Mutations in a minibinder against a Primase C-terminal 2 domain-containing protein

The target is a Primase C-terminal 2 domain-containing protein from Alphaproteobacteria.

Target sequence: MSKQNLADMIGAFDCLAAAGFTVGAEWQAAHEICQAHEGEAPFDWGHALCHRIEGDDWNADYWYRRAGKRRGSGTVAEEWSVIKAELAAHL

Starting binder sequence: MSEEEVRKASKELIKEYRKEFDELLKLVKEKHKDNAKFMKEAEKIEESFNEFETSIETMDPKAIDIEILEEILDDWIEDLIELFGLPANQ

Predicted structure:
């Protein structure tokens, strides 16, 4: 798992955060990055968050389990903060 | 497993669970037909299964994990069993 791929994920999700965590072009870009790296835990966690954002709870659950994570008890923004901190620790 | 084998295994697994799901969903709907809250919950579970089946059909075969599919499908069946067990007047 390359540091450039992690940085690209962080950039895409930060753009999604700036857009208000809504389904749109920023969501699509973040989702596509996660799809390109299916099976790698950090991207699977981001993939779960994408499905949480759109309200597809069973798909979100699939990717949470694949990542070894659970849906955060707080807001989407709070969960992204946690994901981002964990990703940044690997940079 | 090859990509083709994973596709076949996931389809067969979902098909087997669909049989149990449809039977149980029918029982839930019959028991709770006059409870709008429980009927709405049953309908949400039904919609979720249909959407999940579509998502697995389009998922990269390398990302399909049969054990995770079984866990989610089992949880789903447990949700319907729990809903069926609720008293009709709640």
């Amino acid at each position: 798992m390359s540091k450039q791929n992690l940085a690209d994920m962080i950039g895409a999700f930060d753009c999604l955060a700036a857009a208000g965590f809504t389904v749109g072009a920023e969501w699509q870009a973040a989702h596509e990055i996660c799809q390109a790296h299916e099976g790698e835990a950090p991207f699977d966690w981001g993939h779960a968050l994408c499905h949480r954002i759109e309200g597809d709870d069973w798909n979100a659950d699939y990717w949470y389990r694949r990542a070894g994570k659970r849906r955060g008890s707080g807001t989407v923004a709070e969960e992204w903060s946690v994901i981002k901190a964990e990703l940044a620790a690997h940079l | 497993m090859s990509e083709e084998e994973v596709r076949k295994a996931s389809k067969e697994l979902i098909k087997e669970y669909r049989k149990e799901f449809d039977e149980l969903l029918k029982l839930v709907k019959e028991k709770h037909k006059d409870n709008a809250k429980f009927m709405k919950e049953a309908e949400k579970i039904e919609e979720s299964f249909n959407e999940f089946e579509t998502s697995i059909e389009t998922m990269d075969p390398k990302a399909i994990d049969i054990e995770i599919l079984e866990e989610i499908l089992d949880d789903w069946i447990e949700d319907l069993i729990e809903l069926f067990g609720l008293p009709a007047n709640q």

Every structure and binding outcome here comes from prediction, not measurement.

With valine in place of Met59 and phenylalanine in place of Ala63, both in a binder loop, predicted binding drops sharply. The original residues nestle against the target's Trp63, with Met59 also meeting its Tyr62 and Ala63 its Glu38. The variant cannot be placed reliably, so crowding by phenylalanine is only a possibility. The starting design stays.

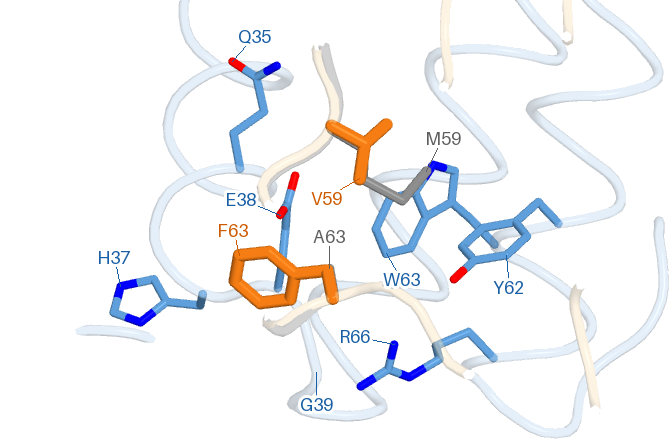
Val59 and Phe63 overlaid on the earlier pose near target Glu38, Tyr62 and Trp63, with old side chains gray, new ones orange and target residues blue. Each close-up shows one of several predicted models, with close polar atoms joined by dashes; only those that persist from model to model count as bonds in the text.

Serine in place of Glu51 and methionine in place of Phe52, in the binder's second helix, improve predicted engagement. Serine removes a negative charge beside the target's Asp56, plausibly easing repulsion. Methionine only grazes target Trp58, whereas phenylalanine lay against both Trp58 and Tyr62. Either mutation could be responsible, and both carry forward.

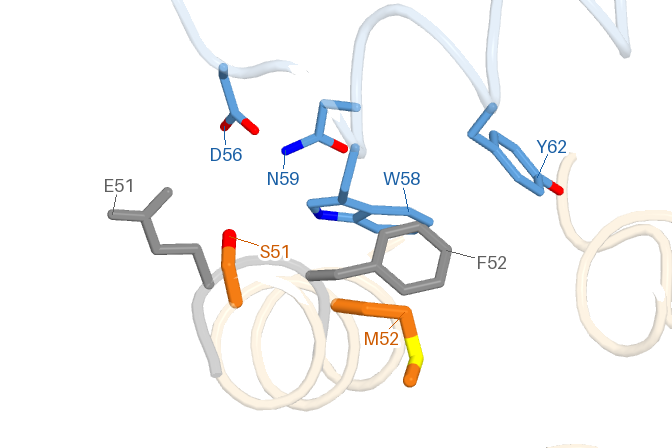
Ser51 and Met52 near target Asp56, Trp58, Asn59 and Tyr62.

With glutamate in place of Met52 and valine in place of Ile68, computed affinity falls far below that of the best design so far. Ile68, in the third helix, rests against target Tyr62, Arg65 and Arg66. No dependable complex emerges, but shortening it or bringing charge near target Trp58 could weaken nonpolar packing.

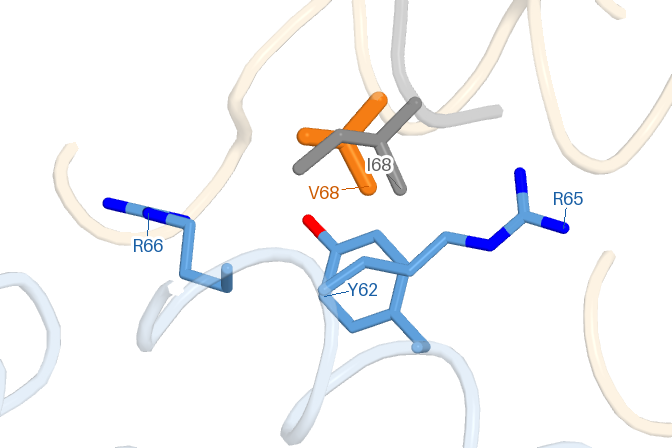
Val68 near target Tyr62, Arg65 and Arg66.

Introducing tryptophan in place of Met52 and threonine in place of Ile68 produces a large predicted loss. The new contacts are uncertain. Tryptophan may be too bulky, or threonine too small and polar to cover the target's Tyr62.

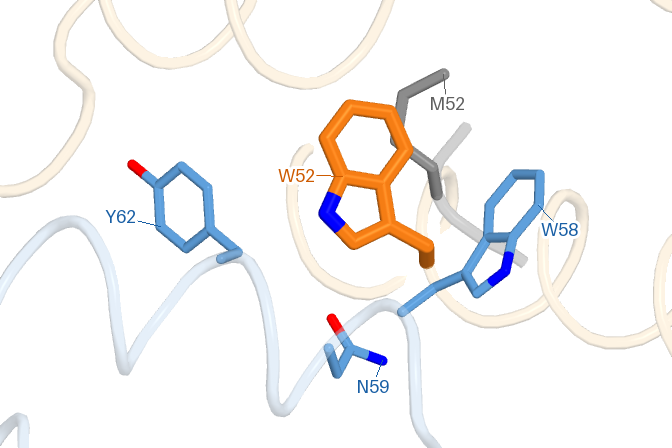
Trp52 near target Trp58, Asn59 and Tyr62.

The variant with tyrosine in place of both Ser55, in the second helix, and Ala63 is a worse predicted binder than the best design so far. Position 55 exchanges a light touch on target Asn59 for packing against Trp58. Position 63 keeps its backbone hydrogen bonds but leaves target Trp63 for Arg66, which loses its bond to the binder's Lys62 backbone. The added bulk may unsettle the loop.

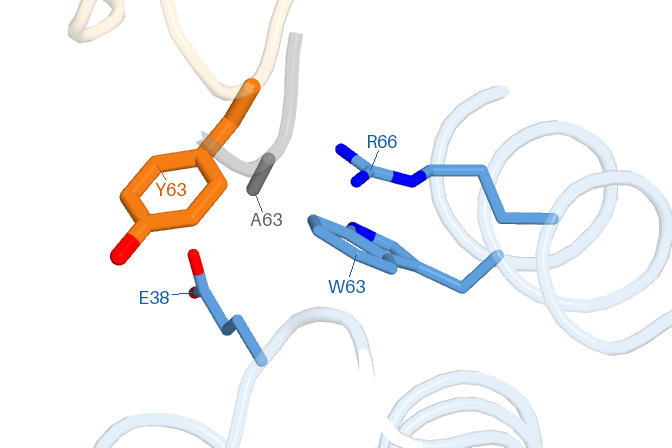
Tyr63 near target Glu38, Trp63 and Arg66.

With valine in place of Met52 and tryptophan in place of the loop's Lys62, the binder is expected to trail the best design so far badly. Lys62 bonds to target Arg66 through its backbone, which a large ring might displace, though the model settles on no arrangement that could confirm this.

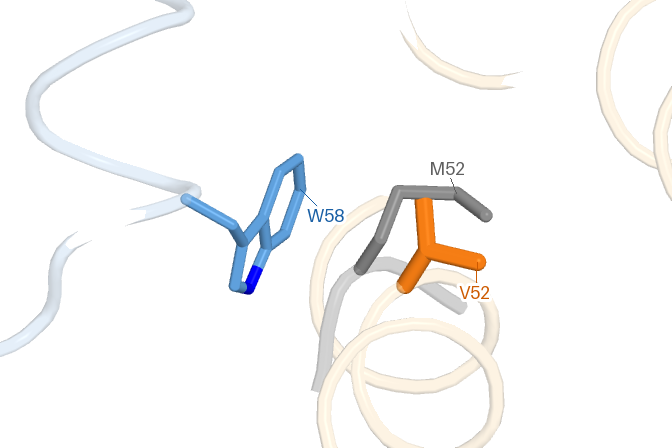
Val52 near target Trp58.

Given phenylalanine in place of Met59 and valine in place of both Ala63 and the third helix's Ile72, predicted binding drops steeply. Phe59 meets target Trp58, abandoning Tyr62 and Trp63. Val63 keeps target Trp63 but loses Glu38, and Val72 trades target Tyr62 for Asp61. Uncovering the target's Tyr62 is a plausible cost, though the three effects cannot be separated.

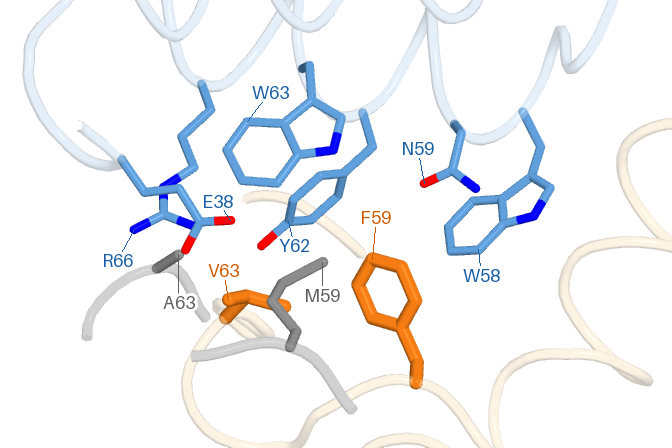
Phe59 and Val63 near target Glu38, Trp58, Tyr62 and Trp63.

The modelled outcome of glycine in place of both Glu16 and Ser51, with valine in place of Ile72, is a loss. Position 16, in the first helix, has no lasting target contact either way. Gly51 gives up light contacts with target Asp56 and Asn59, while Val72 retains target Tyr62 but loses Arg65. The flexible glycines may also loosen their helices.

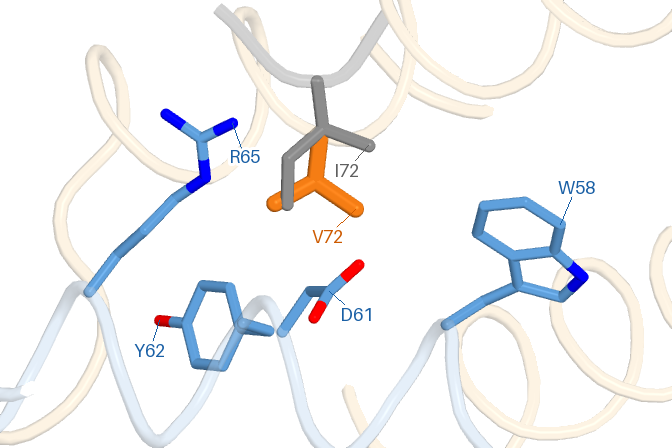
Val72 near target Trp58, Asp61, Tyr62 and Arg65.

With isoleucine in place of Lys44, methionine in place of Lys62 and leucine in place of Asp65, computed affinity declines greatly. Lys44, in the second helix, brushes target Asp57, while the loop backbone at 62 and 65 bonds to target Arg66 and Tyr62, respectively. Nonpolar replacements might reshape that loop, but there is no trustworthy structure to check.

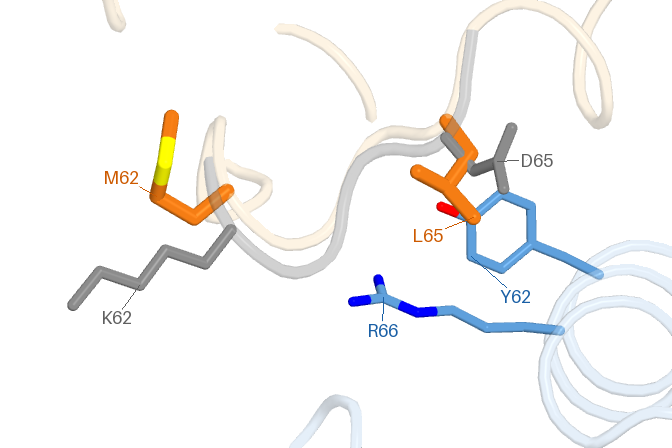
Met62 and Leu65 near target Tyr62 and Arg66.

Putting arginine in place of Lys62 and glutamate in place of Ile68 produces a large loss in predicted binding, leaving the binder's placement unresolved. Arginine preserves the charge, whereas glutamate puts a carboxylate where a hydrocarbon covered target Tyr62. All three replacements of Ile68 accompany large losses, suggesting that its size and nonpolar character matter, although none is tested alone.

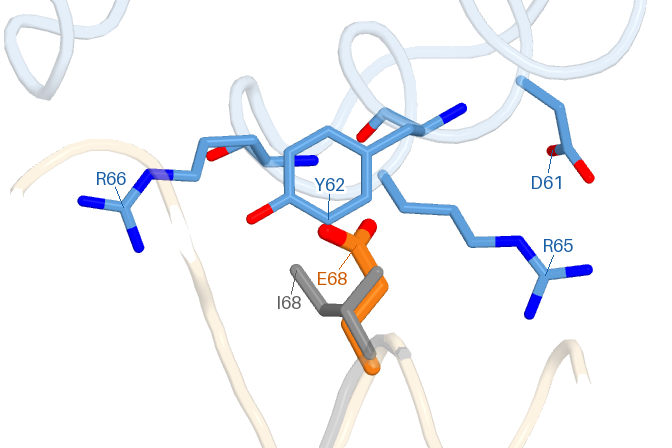
Glu68 overlaid on the earlier pose near target Asp61, Tyr62, Arg65 and Arg66.

The variant with tyrosine in place of Phe49 and methionine in place of Trp76 is predicted to bind about as well as the best design so far. Position 49, in the second helix, stays off the interface. Position 76, in the third, goes from packing against target Trp58 to skimming it, so a large ring seems dispensable there. Neither mutation is kept from this variant.

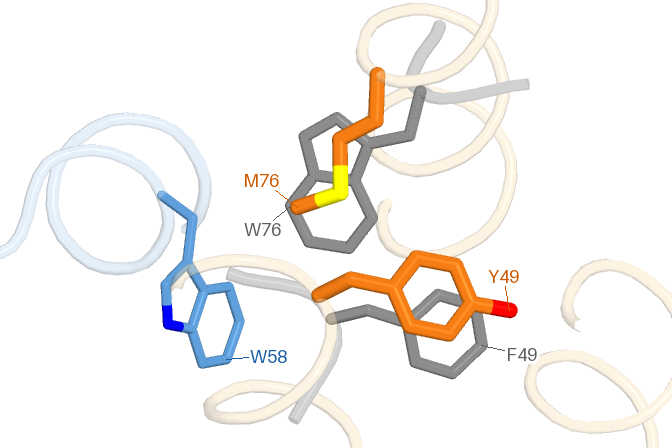
Tyr49 and Met76 with target Trp58.

Carrying valine in place of Met52 and serine in place of Asp65, the binder is expected to fall far short of the best design so far. No reliable contacts are available to explain this. Valine suits helices less well than methionine, and serine might shift the backbone that bonds to target Tyr62.

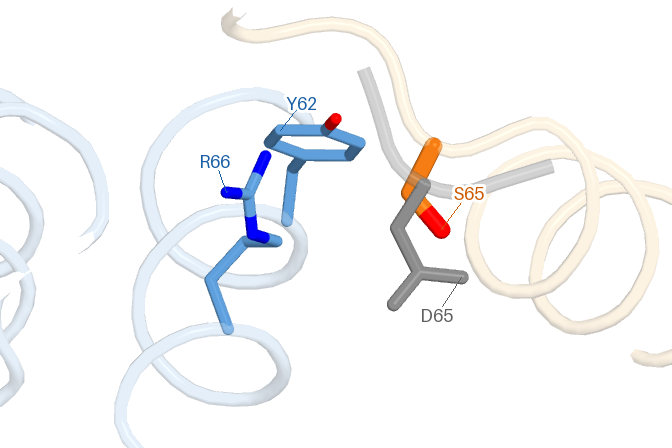
Ser65 near target Tyr62 and Arg66.

With methionine in place of both Ile72 and Trp76, predicted binding rises. Met72 keeps isoleucine's contacts with target Tyr62 and Arg65 and adds Trp58 and Asp61, while Met76 only brushes Trp58. The longer, flexible side chain at 72 is a likely contributor, since Met76 earlier accompanied no change. Both mutations carry forward.

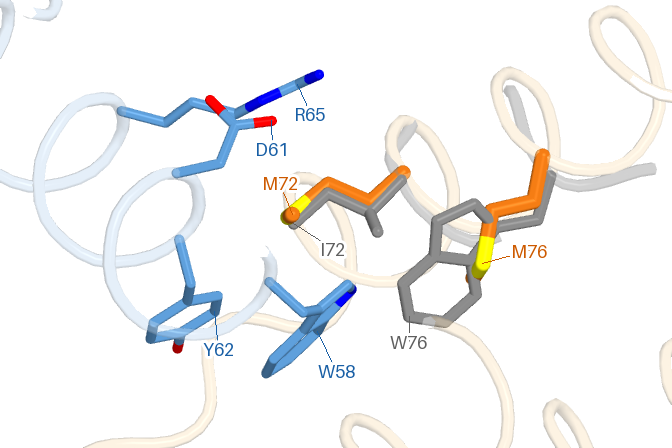
Met72 and Met76 near target Trp58, Asp61, Tyr62 and Arg65.

The outcome of alanine in place of Leu24 and valine in place of both Ala63 and Met72 is a large predicted improvement. Position 24, in the first helix, makes no steady target contact. Val63 adds packing against target Glu38 while retaining Trp63 and the backbone bonds to Tyr62 and Arg66. Val72 keeps only target Trp58 and Tyr62, and the binder's Ile45 and Ser48 gain contact with Trp58. Both valines appeared in a much poorer variant containing Phe59, so their value probably depends on their neighbours. All three mutations are kept.

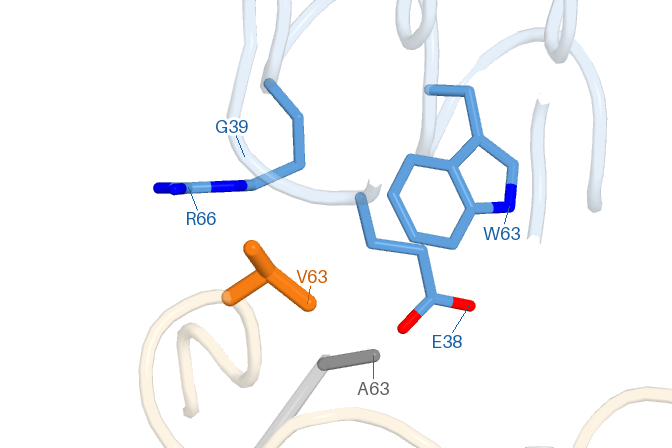
Val63 near target Glu38, Gly39, Trp63 and Arg66.

With lysine in place of Ala36 and serine in place of Val63, computed affinity sinks far below that of the best design so far. Position 36, in the second helix, remains outside the interface. Ser63 preserves the backbone bonds but loses the packing against target Glu38 and Trp63, suggesting that this spot also needs a nonpolar side chain.

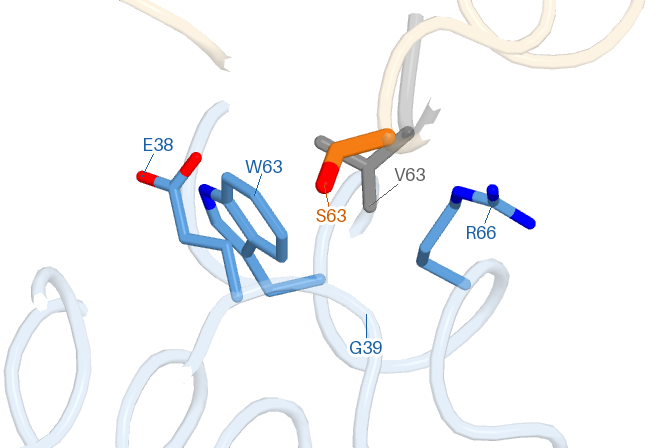
Ser63 near target Glu38, Gly39, Trp63 and Arg66.

Introducing asparagine in place of Met59 and methionine in place of Val63 produces a predicted loss. Polar Asn59 gives up target Tyr62 and Trp63 and scarcely reaches Glu38. Met63 holds target Glu38 and the backbone bonds but also leaves Trp63. Exposing that ring may explain the decline.

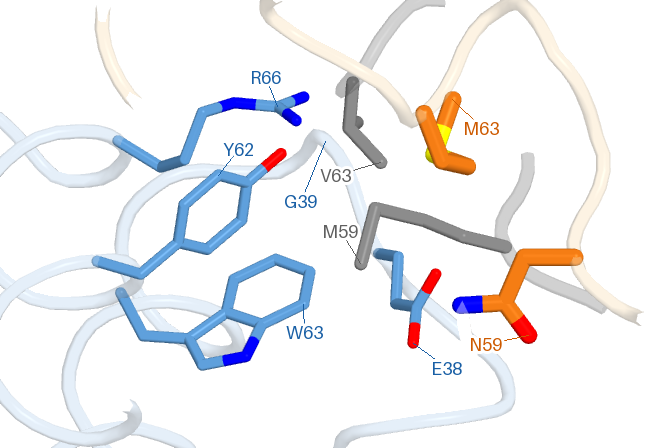
Asn59 and Met63 near target Glu38, Tyr62, Trp63 and Arg66.

The best design overall carries Ala24, Ser51, Met52, Val63, Val72 and Met76, and is predicted to bind far better than the start, with a confidently modelled interface.

Final sequence: MSEEEVRKASKELIKEYRKEFDEALKLVKEKHKDNAKFMKEAEKIEESFNSMETSIETMDPKVIDIEILEEVLDDMIEDLIELFGLPANQ

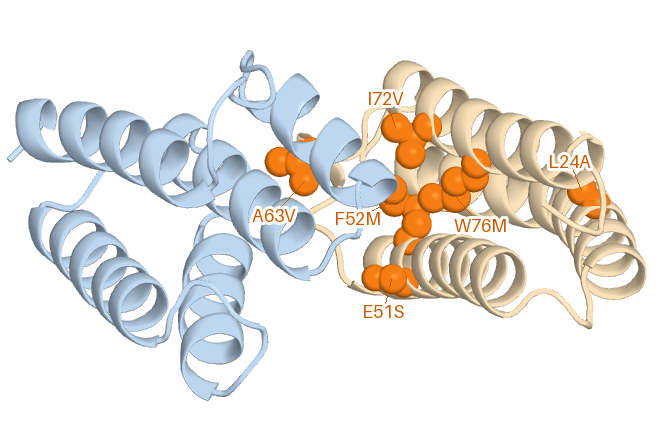
The final complex, with the target pale blue, the binder pale orange and side chains that differ from the start as orange spheres.

The predictions favor nonpolar cover for the target's Trp58, Tyr62 and Trp63. In the binder's loop, that means methionine at 59 and a compact nonpolar residue such as valine at 63, with the backbone at 63 and 65 placed to hydrogen-bond to the target. In the helices, it means methionine at 52, isoleucine at 68 and an aliphatic residue at 72 against target Tyr62, with Ile45 and Met76 against Trp58. Polar contacts surround this patch: the binder's Ser48 bonds to target Asp56 and Asn59, its Asp79 bonds to target Trp58, and its Glu71 forms a salt bridge with target Arg65.

The predictions disfavor an acid at binder position 51, aromatic or polar replacements at 59 and 63, smaller or charged residues at 68, replacement of Asp65, and glycine within helices. Because every variant combines mutations, each of these preferences remains an inference.